Editing a minibinder against a bacterial DUF861 protein

The target, a bacterial DUF861 domain-containing protein: MRATRDELPILFGAEPATVRGADWEGLRAMIVSLPAGTDLAPVLKGLPNDLCPCPHWGYVLKGRIRVTYAEGEEILRAGDLFYLPPGHTPLVEEDVEFVEFSRPAEHQAVLDVVERNVAAAGAA

The starting binder, 65 residues in three helices: QSESDKKKDAEMAFALFIMLQVMKTRGPTARTIEFYAKAEEYYKDSPERFRRVMAKARKLARLSQ

Computed backbone of the complex, before any changes:
Amino acid sequence: MRATRDELPILFGAEPATVRGADWEGLRAMIVSLPAGTDLAPVLKGLPNDLCPCPHWGYVLKGRIRVTYAEGEEILRAGDLFYLPPGHTPLVEEDVEFVEFSRPAEHQAVLDVVERNVAAAGAA
Amino acid sequence: QSESDKKKDAEMAFALFIMLQVMKTRGPTARTIEFYAKAEEYYKDSPERFRRVMAKARKLARLSQ
């Protein structure tokens, strides 16, 4: 099975900030697009240490991301194969597109928190 | 209001939150102007929903570092 970016359904977001993907044989295969200036920290509140606990395996197609961990950081650039262990948050420095693979249940748990944080913002 | 509508509003608020961050970093661009216009059009018959979605996006953008 195969799909282009535009054939993959949006799991969350809207252009130009989308997580597109499908669950294939127990793995969530994704293409993620995020514009420069994106900082996801506000929508990760409530996760362990307010950081994403979902491990990511992937490859950067274009752009640059600064990934912060509890103890350090690293820069991912176009052409990098990467693994992000639990406890990370991204800051997008150049418009990024990357392929990501994650376990479906762990990834969905993060998306559910993101949606909850967005829904709860501005409440009382 | 259906679960589909609630999810769509959350996705729109998320995208507007990201566009506000882009505008803070890069200033107004064709992309941010176009997205804002599309969001206004999507909610043209529901201005109260649009105001709530924008309030959520602004709240999240204020929490950015």

The site combines a target loop running from I10 to A17, a stretch from L34 to V43, a helix around V114 to G122, and nearby D95. Binder helix 1 lies across the first two segments and touches the target helix, binder helix 2 meets the loop and D95, and binder helix 3 rests against target P42, V43 and the helix.

All structures and binding effects here come from computation, not from experiment. Edits always refer to the binder, and each mutant is compared with the parent, the best design so far.

Suppose E11H is swapped in. Would that be an upgrade for binding?

Result: No, it is predicted to be a wash, and the parent stays. Like glutamate, histidine in this helix 1 position lies against target F12 and G13 and hydrogen bonds to the G13 backbone, so a negative charge seems unnecessary. Binder K7 trades its hydrogen bond to the target L11 backbone for a salt bridge with target E115.

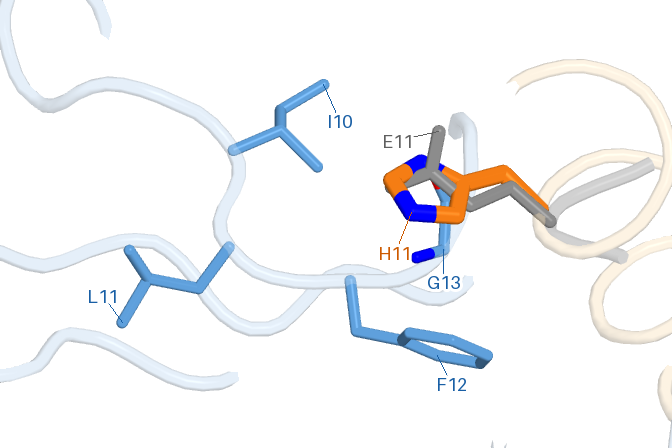
E11H beside target I10, L11, F12 and G13, with the old side chain gray, the new one orange and target residues blue. These views use one predicted model apiece and draw its polar contacts as dashes; a bond that most other predictions lack is treated as absent in the text.

What is the net effect on binding of F17M?

Result: A predicted net gain, and this mutant becomes the parent. The helix 1 phenylalanine touches target P42 and V43, while methionine keeps only V43. Binder L60 now reaches target P42 and binder S64 reaches target D39, although other contacts go, including the salt bridge from binder R26 to target D95. A slimmer, flexible hydrophobic side chain may let helix 3 settle against this patch.

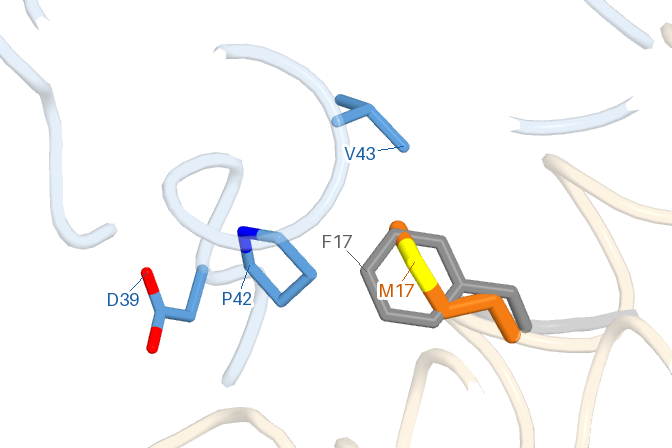
F17M with target D39, P42 and V43.

Does A10R + E11Y + L60F strengthen or weaken the complex?

Result: It is predicted to weaken it greatly, so the edits are dropped. In the parent, binder A10 touches target V118, binder E11 sits on the target loop, and binder L60 nestles among target P42, V43, V118 and A121. The mutant has no reliable modelled placement. Crowding by larger side chains is plausible, but no single edit can be blamed.

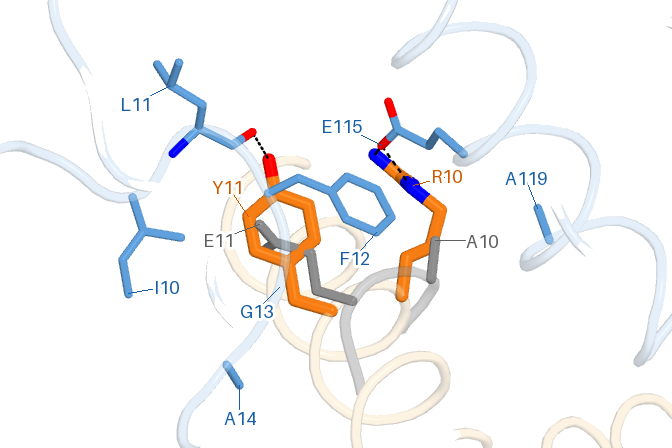
E11Y and A10R with target I10 to A14, E115 and A119.

What is the expected effect of K56L on binding?

Result: It is expected to diminish binding sharply, and the parent stays. The helix 3 lysine touches target A121 and hydrogen bonds to the target A119 backbone. Leucine cannot make that bond and lies against target V118 and A121, while binder L60 loses target V43. Branched bulk here may disturb the seating of helix 3.

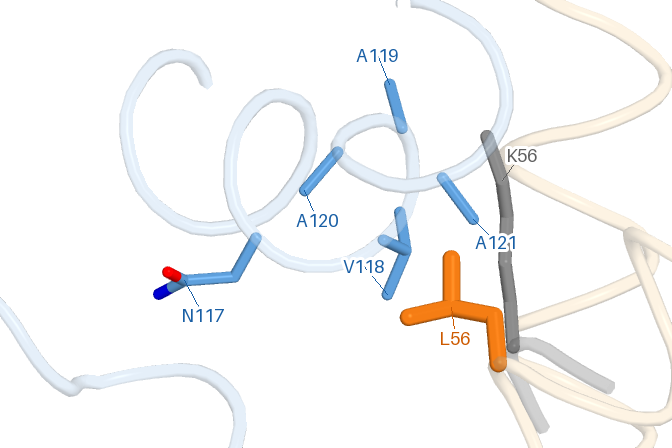
K56L with target N117 to A121.

Does the R51K + L63Q mutant hold onto the target as well as the parent?

Result: Yes, about as well in the prediction, and neither edit is kept. Binder position 51 has no lasting target contact with either basic residue. At position 63, glutamine preserves leucine's contact with target P42 and adds a hydrogen bond to target K45. This end of helix 3 appears to accept a polar side chain, though the added bond brings no evident benefit.

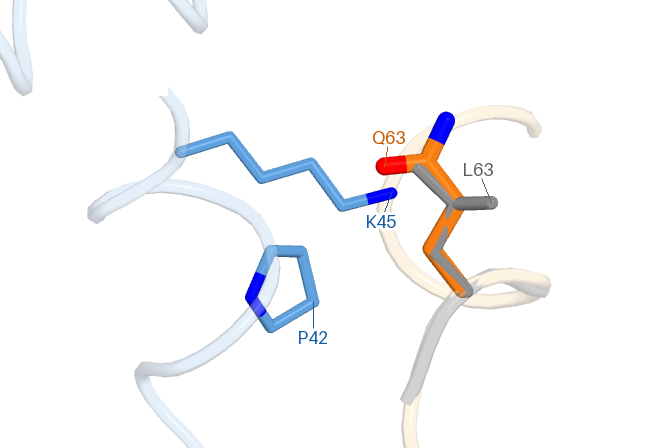
L63Q with target P42 and K45.

Would swapping in R31F + F35N + K56W be an upgrade?

Result: No, it is a large predicted downgrade and is discarded. On helix 2, F31 keeps target P16 and P35 but loses arginine's salt bridge to target D95, and position 35 shifts from target E15 to P16. On helix 3, W56 spreads over target V118, A121 and G122, hydrogen bonding to the V118 backbone instead of A119. Binder K7 and A10 lose their target contacts. Bulk at 56 is a suspect, given K56L, but the edits are not separated.

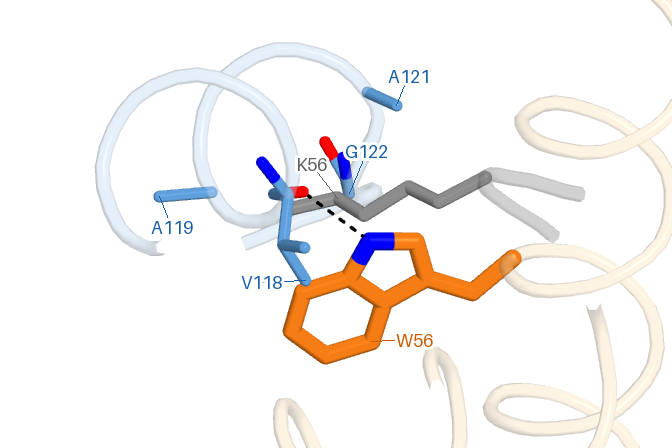
K56W with target V118, A119, A121 and G122.

What is the net effect on binding of K56A?

Result: A net gain is predicted, giving a new parent. Alanine gives up the hydrogen bond to the target A119 backbone and simply touches target A121. Binder A10 gains target F12 and binder K59 regains target A121, while binder F14 loses target V43. The missing bond is therefore unlikely to explain the K56L result. A small side chain probably lets the two helices fit together more easily.

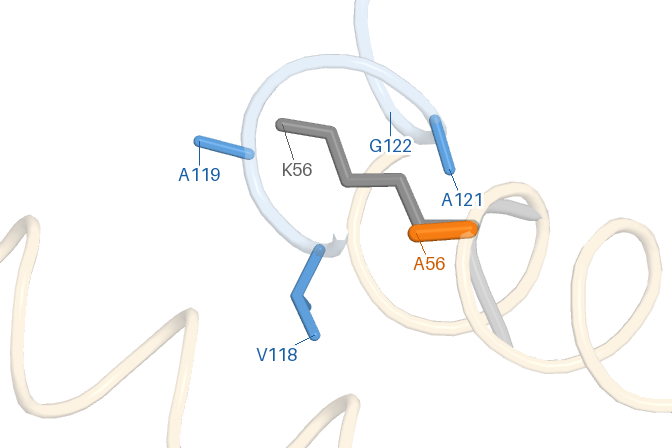
K56A with target V118, A119, A121 and G122.

Does R58E strengthen or weaken the complex?

Result: Neither, by prediction, so R58 stays. This helix 3 position makes no sustained target contact as arginine or glutamate, which likely explains why reversing its charge matters so little.

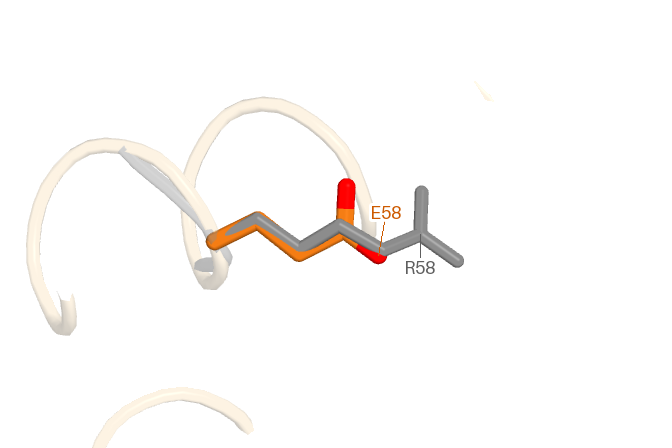
R58E, with no target residue near enough to draw.

What effect is E11Y + I18V + F35R expected to have?

Result: Essentially no expected effect on binding, and the parent is unchanged. Y11 keeps target F12 and G13, adds I10, and moves its hydrogen bond from the G13 backbone to that of L11. V18 touches target A17, P35 and T38, just as isoleucine does. Position 35 exchanges a contact with target A14 for a hydrogen bond to the target E15 backbone. Since tyrosine is tolerated here, suspicion for the earlier A10R + E11Y + L60F loss shifts toward positions 10 and 60.

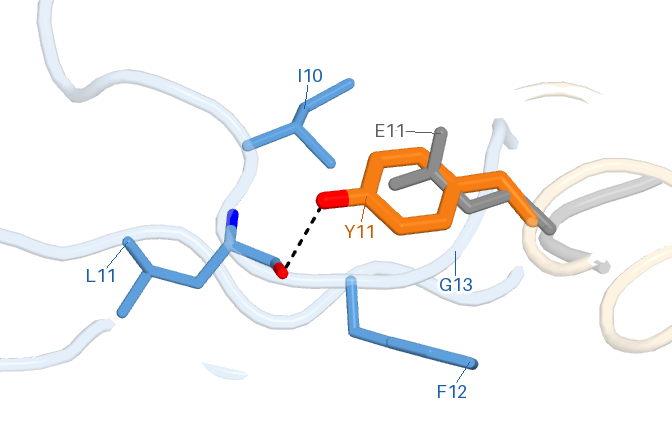
E11Y with target I10, L11, F12 and G13.

Does the R26A + A61F mutant hold on as well as before?

Result: Yes, and it is predicted to hold even better, so both edits enter the parent. Binder R26, on helix 1, loses the hydrogen bond it makes in the parent to the target E93 backbone. Neither A26 nor helix 3's F61 steadily touches the target. Elsewhere, binder F14 regains target V43, binder M17 gains target P42, and the backbone of binder Q65 releases target D39. The benefit may be indirect, and the contacts do not show which edit supplies it.

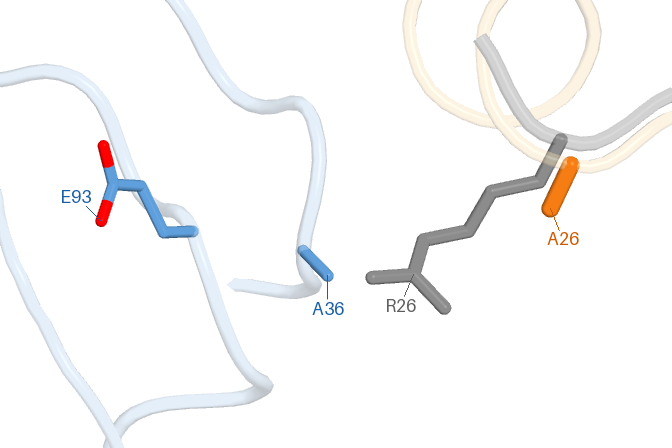
R26A with target A36 and E93.

Suppose R31I goes in. Is that an upgrade?

Result: No, the predicted effect is more of a wash, and R31 stays. Isoleucine retains the contact with target P16 but cannot form the salt bridge with target D95, while binder F35 picks up target A14. The salt bridge looks dispensable, so its loss alone probably does not explain the R31F + F35N + K56W result.

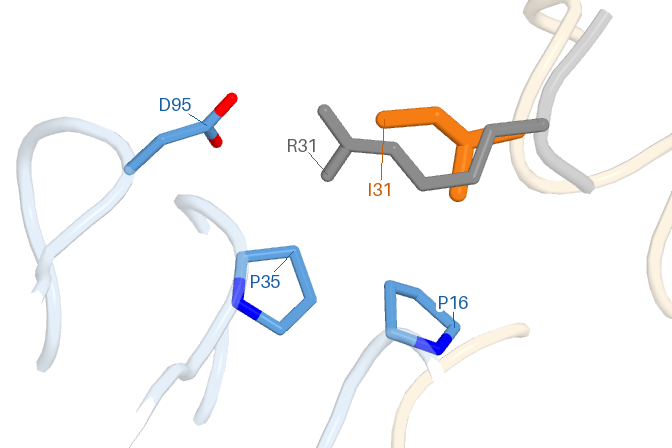
R31I with target P16, P35 and D95.

What is the net effect of E11H + L16A?

Result: No net effect on binding is predicted, and the edits are left behind. H11 still lies on target F12 and G13, this time without the backbone hydrogen bond. Binder position 16 has no regular target contact before or after. Binder K7 loses target L11 and E115, while binder A15 gains target A14. The hydrogen bonds along this loop appear negotiable.

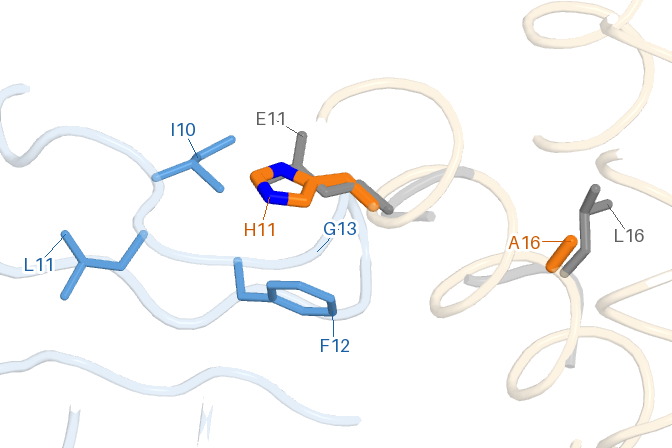
E11H from the E11H + L16A mutant, with target I10, L11, F12 and G13.

Does A13G + A37K + K59R strengthen or weaken the complex?

Result: It is predicted to strengthen it, and all three edits are carried forward. Binder position 13 only grazes target V118 as alanine or glycine, and position 37 on helix 2 has no steady target contact. On helix 3, R59 keeps lysine's contact with target A121 and extends to target A124. Binder F35 also gains target A14. Arginine's reach is a plausible contributor, but it is not tested alone.

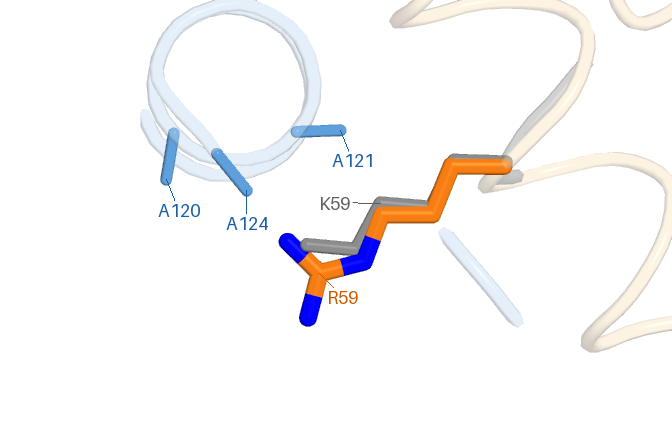
K59R with target A120, A121 and A124.

What is the expected effect of F14H + A55L?

Result: Binding is expected to diminish severely, so the parent stands. Binder F14 sits in a largely hydrophobic pocket formed by target F12, G13, L40, V43 and V114, whereas binder A55 only brushes target A121. The mutant cannot be placed on the target with confidence. Polar histidine likely suits that pocket poorly, though leucine could also crowd the target helix.

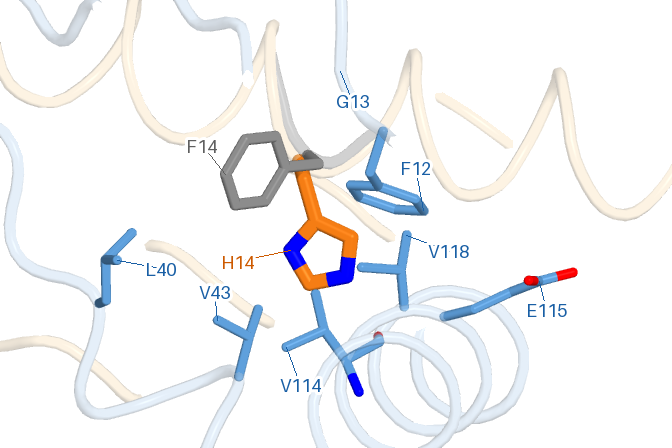
F14H laid onto the earlier design's pose, with target F12, G13, L40, V43, V114, E115 and V118.

Does the A56I mutant still hold onto the target as well?

Result: No, it is predicted to hold on far less well, and A56 stays. Alanine touches only target A121, while isoleucine also meets V118 and G122. Binder A10 loses target F12 and E115, and binder K7's contact with E115 becomes a salt bridge. As with leucine and tryptophan, added contact at 56 comes with losses elsewhere, suggesting that bulk wedges the partners apart. The original lysine may escape the worst of this by being unbranched and flexible.

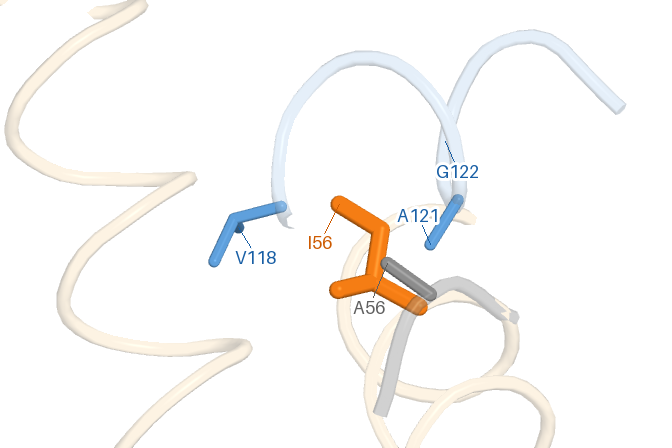
A56I with target V118, A121 and G122.

Would A10W + I18N + L60W be an upgrade?

Result: No, it is a steep predicted downgrade and is not kept. No dependable bound arrangement emerges. In the parent, binder A10 fits against target F12, E115 and V118, binder I18 covers target A17, P35 and T38, and binder L60 sits among target P42, V43, V118 and A121. Tryptophans may overfill the spaces at 10 and 60, and asparagine removes hydrophobic surface at 18, but their separate effects are unknown.

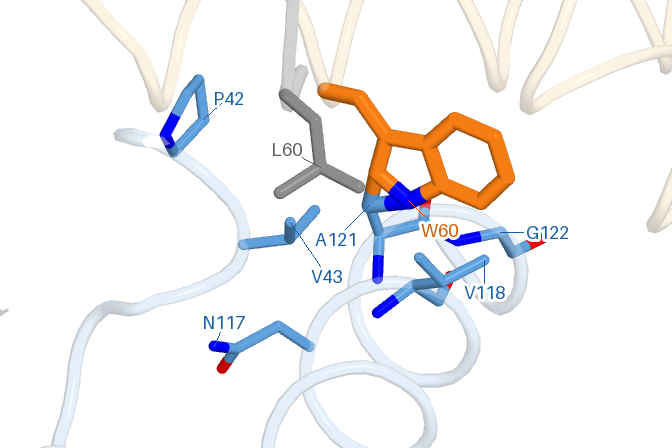
L60W with target P42, V43, N117, V118, A121 and G122.

The best design overall carries A13G + F17M + R26A + A37K + K56A + K59R + A61F. It is predicted to bind far better than the start, with a confidently modelled interface.

Its sequence: QSESDKKKDAEMGFALMIMLQVMKTAGPTARTIEFYKKAEEYYKDSPERFRRVMAAARRLFRLSQ

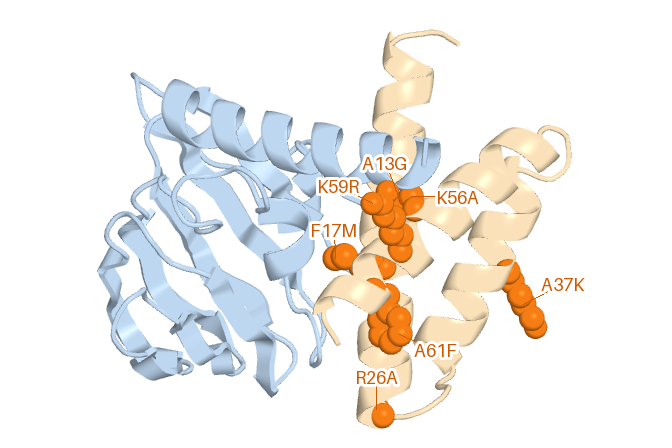
The whole final complex, with the target pale blue, the binder pale orange and side chains that differ from the start as orange spheres.

For this target, the predictions favor a snug hydrophobic center. Binder F14 fills the pocket beside target F12, L40, V43 and V114, with flexible M17 over target P42 and V43. Binder position 18 suits isoleucine and apparently valine against target A17, P35 and T38, and binder L60 spans target P42, V43, V118 and A121. The predictions also favor small residues facing the target helix: most clearly alanine at binder position 56, and probably at 10.

The margins allow more variety. Binder position 11 accepts glutamate, histidine or tyrosine, 31 can do without its salt bridge, and 35 and 63 tolerate polar replacements. R59, reaching target A124, belongs to a favored combination. Above all, the predictions argue against bulky hydrophobic residues at binder position 56. They also caution against enlarging 10, 55 or 60 and against making 14 or 18 polar, although that evidence comes only from combined edits.